# Designing a nanobody against the RutC family protein YjgH from Chryseobacterium

Target sequence: MENNKQPQLINPAELFNPAPYGFSHSISVESPSRMCFISGQSGGVGENHVLADDFKTQVQNALKNLQIVLQSHSMTFENIVKITLLIVDHNQEKLEIWTEEARKVWKSTLLPTSTLIPVSQLALPGMLFEIDAIALE

Starting nanobody, numbered sequentially along its chain: QVQLQESGGGLVQAGGSLRLSCAGSGRTSSIELVAWFRQAPGKEREFVSSINFEFDLTVYRDSVKGRFTIARDNAANAVYLQMNSLKPEDTAVYYCAAKLRGELRSYWGQGTQVTVSS

Folding the sequences together gives this model.
């Protein structure tokens, strides 16, 4: 018997359509072969954690950092089933920036589940954005 | 479905070089990421290097950085691993693995033996 463990993405019809916002209501995976728990990634670049001043550039750099971590485990963004977003002083403009940047890296219909949390500050001065993730295969 | 076949392994003295190749057949146009892993007897399979074609990004295990180079050869529909300054601790079976766009699973080759003598 072939054990085809495809993820099940379910957006119940009783709930609003989350796909235009870049996420899914739920994903279940039976018997994943690997689970990867990824620490929150900031927009800090390189060994010295150099932060850009603006939110959009920090988002782009955080996604690049997330990509580096994924590749260290031979995974892609499509392996991510859950993200948590931490955004300093969140507002509608920042949500739109996030959605546009997320669209560039999640290009298939397998969109992650997501929680966005507005915060007053993050771990280091100048951090505006943080993303953690859980990836499976 | 994609099939992967490694080649280029063998016996080499410490300080020498080898080039491994990972050739693909089947749905190779859908491959987003190719990685090299290695496994020594009695040890867990460990990551060596990867290349992501979507982001043009290469990543290396610390112990091989500066000695190994991963690159794509589009003409041969292959990815290679250039291994320079080989050490006895690099001795292992080397496997390539691929991730296809839209799929969770990895596809694996059969492996090729690399033996580095002191």
């Amino acid at each position: 018997m072939e054990n085809n463990k495809q993820p099940q993405l379910i957006n119940p019809a009783e709930l609003f359509n989350p796909a235009p916002y870049g996420f899914s209501h739920s994903i279940s995976v039976e018997s994943p072969s690997r689970m990867c728990f990824i620490s929150g990634q900031s927009g800090g670049v390189g060994e010295n954690h150099v932060l850009a001043d603006d939110f959009k550039t920090q988002v782009q750099n955080a996604l690049k950092n997330l990509q580096i971590v994924l590749q260290s485990h031979s995974m892609t963004f499509e392996n991510i089933v859950k993200i948590t977003l931490l955004i300093v002083d969140h507002n509608q403009e920042k949500l739109e920036i996030w959605t546009e940047e997320a669209r560039k890296v999640w290009k298939s219909t397998l969109l992650p589940t997501s929680t966005l949390i507005p915060v007053s500050q993050l771990a280091l001065p100048g951090m505006l954005f943080e993303i953690d993730a859980i990836a499976l295969e | 479905q994609v099939q992967l076949q490694e080649s280029g392994g063998g016996l080499v003295q410490a300080g020498g070089s080898l080039r491994l190749s990972c050739a693909g057949s089947g749905r190779t146009s859908s491959i987003e990421l190719v990685a090299w892993f290695r496994q020594a007897p009695g040890k867990e399979r460990e990551f060596v290097s990867s290349i992501n074609f979507e982001f043009d990004l290469t990543v290396y295990r610390d112990s091989v950085k500066g000695r190994f180079t991963i690159a794509r050869d589009n003409a041969a529909n292959a990815v290679y691993l250039q291994m320079n300054s080989l050490k006895p601790e690099d001795t292992a079976v080397y496997y390539c693995a691929a991730k296809l766009r839209g799929e969770l699973r990895s596809y694996w080759g059969q492996g090729t033996q690399v033996t580095v003598s002191s």

All structures and binding changes described here were computed, not measured.

## 1. Phe55Thr and Leu57Asp

In the binder's CDR2, Phe55 lay against target Gln67, Phe77 and Val105, and Leu57 against Gln67, Ile68 and Gln71. The predicted outcome was a loss of affinity, so the starting design remained the incumbent. The variant could not be placed reliably on the target. Smaller, polar side chains probably suited this partly hydrophobic patch poorly.

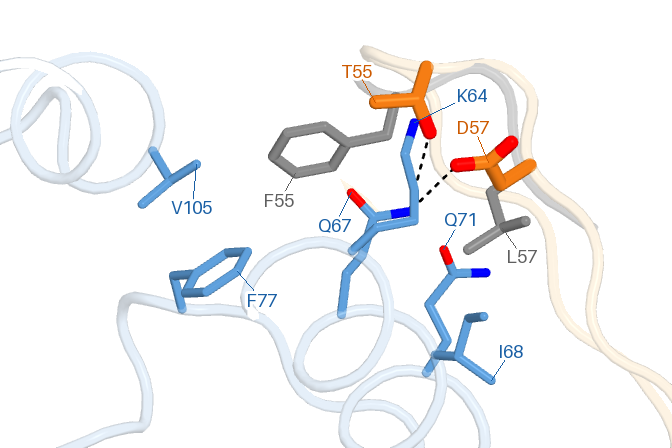
Phe55Thr and Leu57Asp near target Gln67, Ile68, Gln71 and Phe77, with old side chains gray, new ones orange and target residues blue. Here and below, any dashes link polar atoms that lie close in one sampled model; the text goes by what most predictions agree on, which may be fewer bonds.

## 2. Glu32Arg and Lys99Arg

Glu32 in CDR1 touched target Thr76, near the like-charged Glu78. Lys99 in CDR3 touched target Met75 and Thr76 and formed a salt bridge with Glu137. Once both were mutated, the modelled interaction was undermined. Arg99 kept the bridge, but neither arginine held Thr76, which may have outweighed any relief of repulsion.

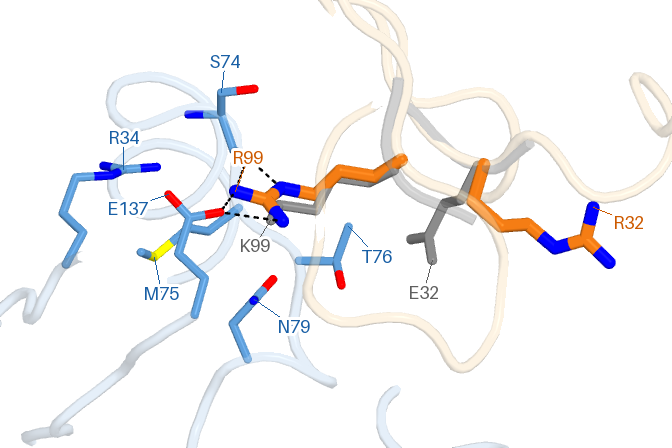
Glu32Arg and Lys99Arg near target Met75, Thr76 and Glu137.

## 3. Ser50Asn and Leu57Gln

Ser50 in CDR2 hydrogen-bonded to target Gln71, while Leu57 covered Gln67, Ile68 and Gln71. The mutations greatly enhanced predicted affinity, and this variant became the incumbent. Asn50 kept the Gln71 bonds and also bonded to target Ser74, whereas Gln57 retained only a backbone bond to Gln71. The longer reach of the asparagine amide plausibly drove the gain, though it was not tested alone.

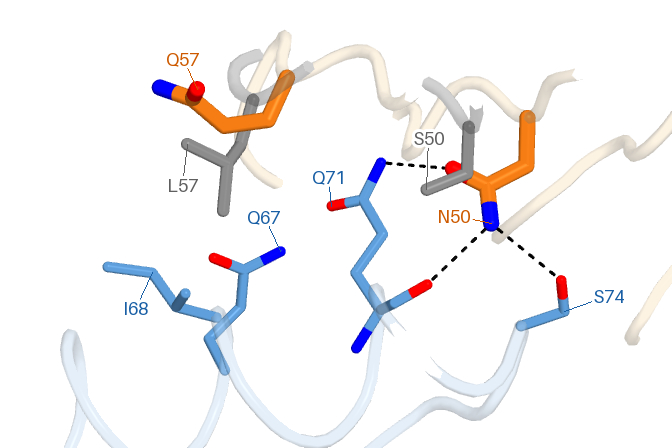
Ser50Asn and Leu57Gln near target Gln71 and Ser74.

## 4. Ile51Tyr and Gly102Asn

Ile51 only grazed target Gln71, and the backbone of Gly102 in CDR3 bonded to target Glu78. The prediction was a loss of affinity, and the variant was dropped. Tyr51 stayed peripheral, while Asn102 kept the backbone bond and added one to target Ser108. These contacts did not explain the loss.

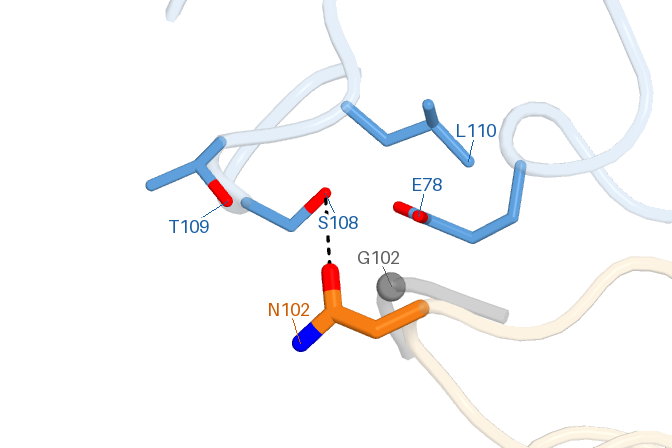
Gly102Asn near target Glu78 and Ser108.

## 5. Thr58Pro and Gly102Arg

Thr58 sat at the fringe of target Gln71, and Gly102 supplied its bond to Glu78. With both replaced, the computed interaction weakened, and the incumbent stayed. Arg102 reached target Ser108 and Thr109, but binder Phe55 lost target Phe77. Proline may have distorted CDR2.

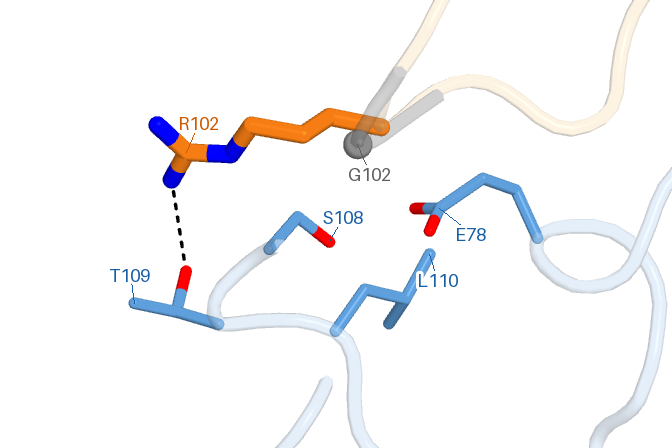
Gly102Arg near target Glu78, Ser108 and Thr109.

## 6. Gly102Arg and Arg105Ser

Here the change at Gly102, the partner of target Glu78, accompanied removal of Arg105, which formed a salt bridge with target Glu2. The pair sharply reduced predicted affinity and was discarded. Arg102 touched target Ser108, but both the Glu78 bond and the bridge vanished, probably loosening CDR3.

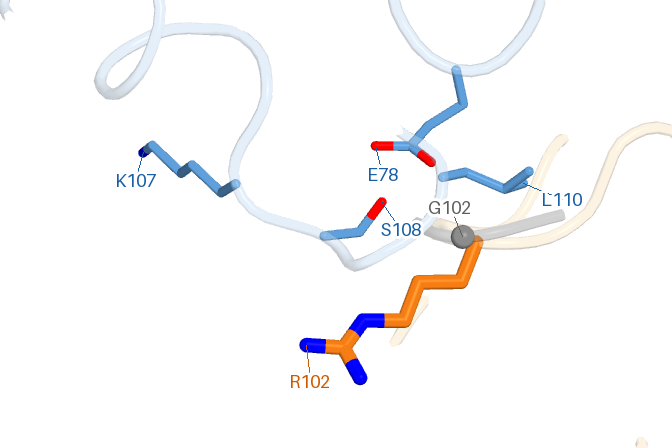
Gly102Arg near target Glu78 and Ser108.

## 7. Phe55Trp and Leu104Arg

Phe55 rested against target Gln67 and Phe77. Leu104 touched target Pro7, Val29 and Asn79, bonding to the last through its backbone. The predicted outcome was a gain of affinity, giving a new incumbent. Trp55 extended its coverage to target Lys64 and Val105. Arg104 kept Pro7 and Asn79, reached Leu110 and bonded to the backbone of Glu78, although binder Gly102 lost its own bond there. Either the broader ring or the long hydrogen-bond donor could have been responsible.

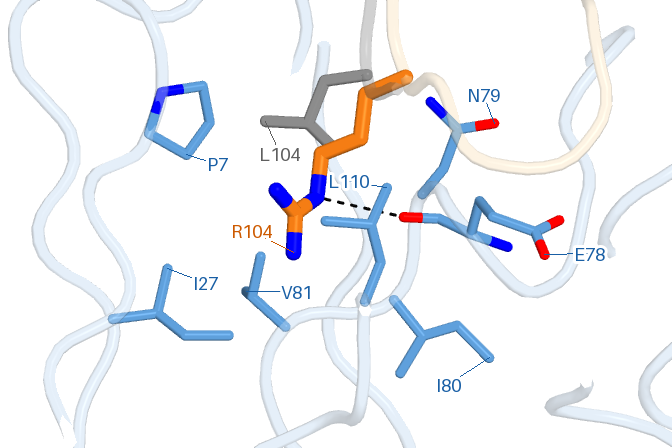
Leu104Arg near target Pro7, Glu78, Asn79 and Leu110.

## 8. Asn52Asp and Ser106His

Asn52 lightly brushed target Gln67, Gln71 and Thr76, as Ser106 did Glu137. Once both were changed, the modelled interaction was weaker, so neither was kept. Asp52 settled against target Gln71, and His106 bonded to Ser74 and Glu137. However, binder Lys99 lost its Glu137 bridge, and hydrogen bonds may have been a poor substitute for a charge pair.

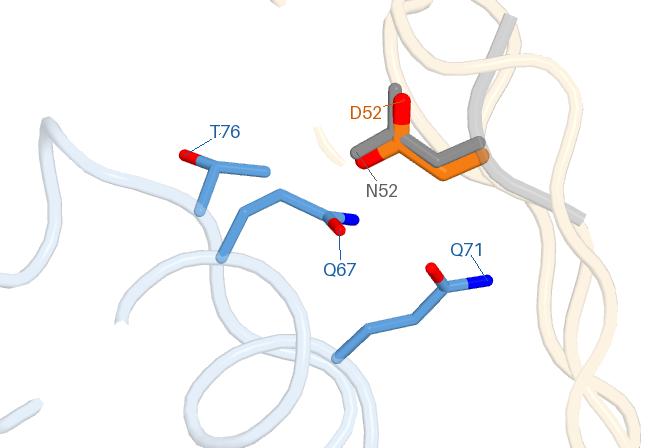
Asn52Asp near target Gln67, Gln71 and Thr76.

## 9. Asn50Ser and Gly102Lys

Asn50 linked target Gln71 and Ser74, while Gly102 now made only glancing contact near Glu78. The mutations lowered predicted affinity and were rejected. Lys102 touched target Ser108, and Ser50 held Gln71 but missed Ser74. This supported a role for asparagine's reach, although Lys102 could also have contributed.

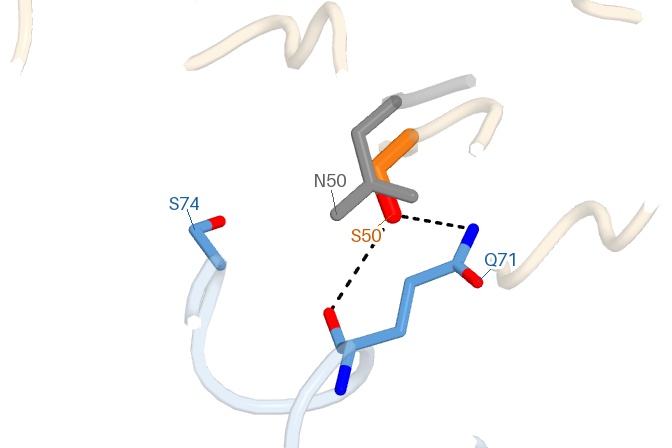
Asn50Ser near target Gln71 and Ser74.

## 10. Arg104Pro and Ser106Arg

Arg104 engaged target Pro7, Glu78, Asn79 and Leu110, whereas Ser106 hardly reached Glu137. The prediction was essentially no change in affinity, leaving the incumbent in place. Pro104 lost Glu78 but kept the rest. Arg106 bonded to the backbone of target Ser74 and took over the Glu137 bridge from binder Lys99. Gains and losses may have cancelled.

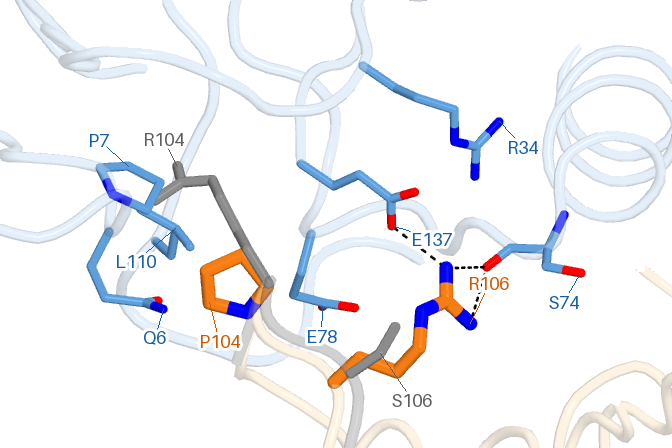
Arg104Pro and Ser106Arg near target Pro7, Ser74, Glu78 and Glu137.

## 11. Thr58Gln and Val59Tyr

Val59 leaned on target Gln71, which Thr58 scarcely met. With both mutated, the computed interaction was roughly preserved, and the incumbent stayed. Tyr59 added contact with target Ser72, while Gln58 remained marginal, suggesting that this edge tolerated larger residues without rewarding them.

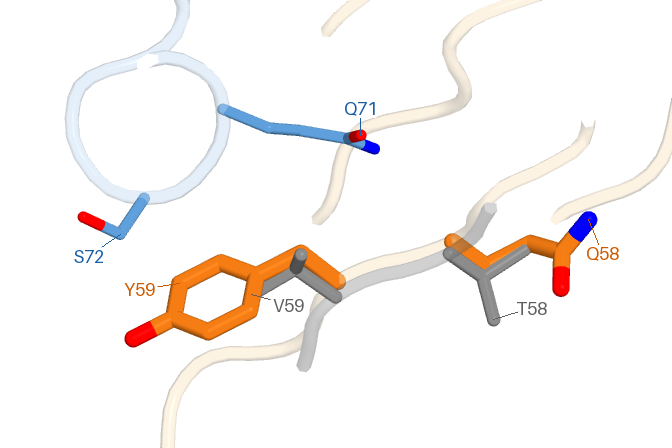
Thr58Gln and Val59Tyr near target Gln71 and Ser72.

## 12. Asn50His and Arg104Tyr

Asn50 hydrogen-bonded to target Gln71 and Ser74, and Arg104 to Glu78 and Asn79. The mutations greatly reduced predicted affinity and were dropped. His50 kept only the Ser74 bond, Tyr104 merely touched target Pro7 and Leu110, and binder Gln57 lost its Gln71 bond. The rigid rings probably could not reproduce the polar geometry of the residues they replaced.

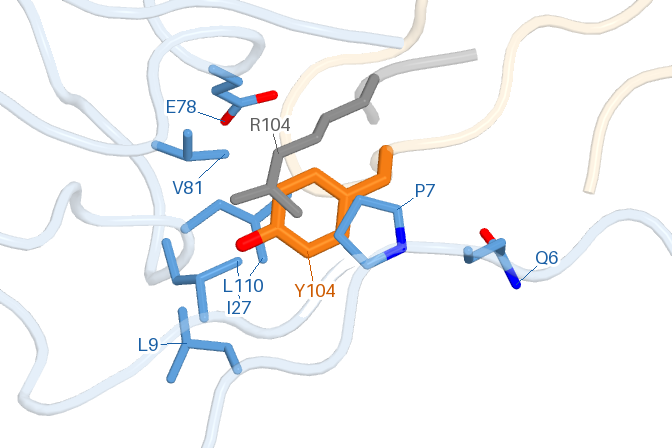
Arg104Tyr near target Pro7, Glu78 and Leu110.

## 13. Glu32Gln and Asn52Gly

Glu32 touched target Thr76 near Glu78, and Asn52 skirted Gln67, Gln71 and Thr76. The predicted outcome was a loss of affinity, and the incumbent stood. Both new residues made little contact. Binder Glu54 also lost its salt bridge to target Lys107, and Trp55 lost target Phe77, hinting that Asn52 had helped shape CDR2.

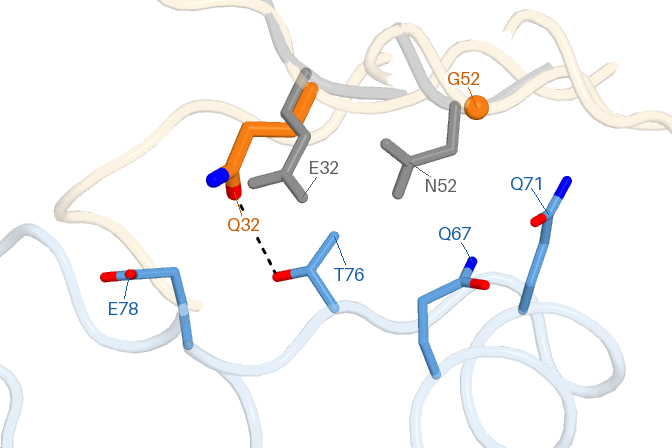
Glu32Gln and Asn52Gly near target Gln71, Thr76 and Glu78.

## 14. Leu33Gly and Ile51Phe

Leu33 in CDR1 covered target Ser74 and Thr76, while Ile51 lay at the margin of Gln71. Once both were replaced, the modelled interaction was undermined, and the variant was set aside. Phe51 added little, Gly33 made no lasting contact, and binder Asn50 lost its Ser74 bond. Removing the leucine likely left this target loop poorly supported.

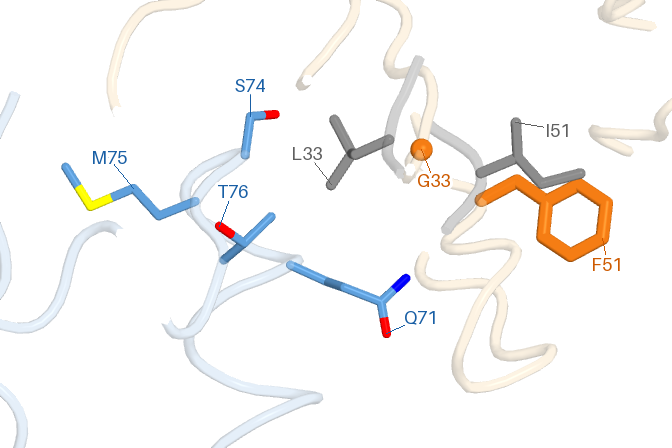
Leu33Gly and Ile51Phe near target Gln71, Ser74 and Thr76.

## 15. Gln57Tyr and Ser106Arg

Gln57 offered only a backbone bond to target Gln71, and Ser106 faint contact with Glu137. The mutations enhanced predicted affinity and were carried forward. Tyr57 kept the bond and laid its ring against target Ile68 and Gln71. Arg106 again engaged target Ser74 and Glu137, despite the nearby positive Arg34, while binder Lys99 traded its bridge for a bond to target Asn79. Both restored packing and the new charge pair may have helped.

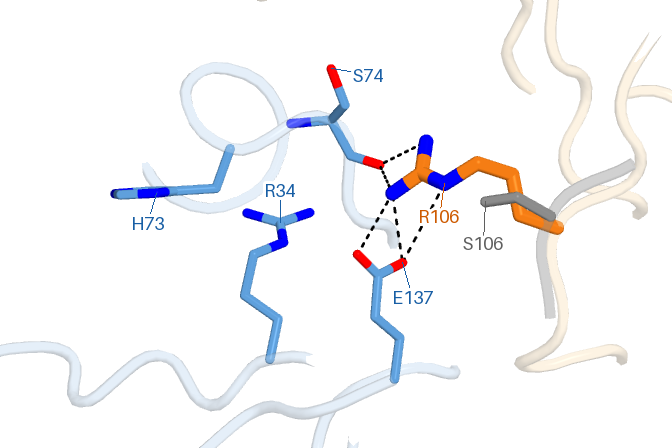
Ser106Arg near target Arg34, Ser74 and Glu137.

## What the target wants from a binder

The best design was variant 15: QVQLQESGGGLVQAGGSLRLSCAGSGRTSSIELVAWFRQAPGKEREFVSNINFEWDYTVYRDSVKGRFTIARDNAANAVYLQMNSLKPEDTAVYYCAAKLRGERRRYWGQGTQVTVSS

It carried Ser50Asn, Phe55Trp, Leu57Tyr, Leu104Arg and Ser106Arg. Its interface was confidently modelled, and its predicted affinity far exceeded that of the start.

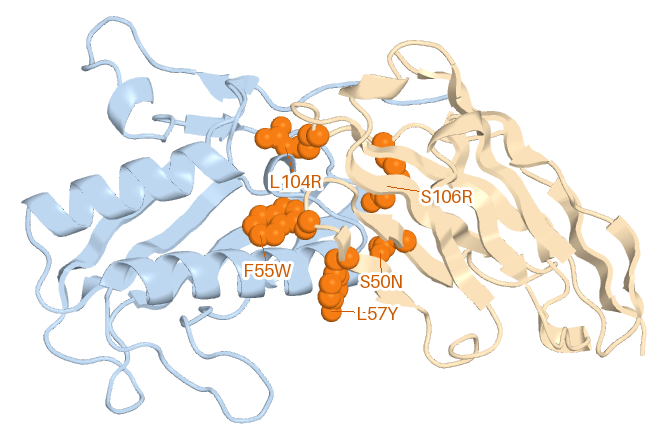
The final complex, with the target pale blue, the binder pale orange and side chains differing from the start as orange spheres.

Because mutations came in pairs, individual preferences remained inferences. Along the target's Lys64 to Gln71 helix, the predictions favored a large aromatic at binder position 55, also reaching target Phe77 and Val105, and tyrosine at 57 over Ile68, though glutamine was tolerated there. They favored an amide at 50 joining target Gln71 and Ser74, with binder Leu33 packed alongside.

In CDR3, they favored Lys99 against target Met75 and Thr76, arginine at 104 bonding to Glu78 and Asn79, and a positive partner for Glu137, ultimately binder Arg106. The binder's Glu54 supplied a complementary charge for target Lys107.

The changes to avoid, on these predictions, were small polar residues at 55 and 57 together, rings at 50 and 104 together, and loss of Leu33 or Arg105. Every variant replacing Glu32, Ile51, Asn52 or Gly102 also fared worse, even when it gained contacts.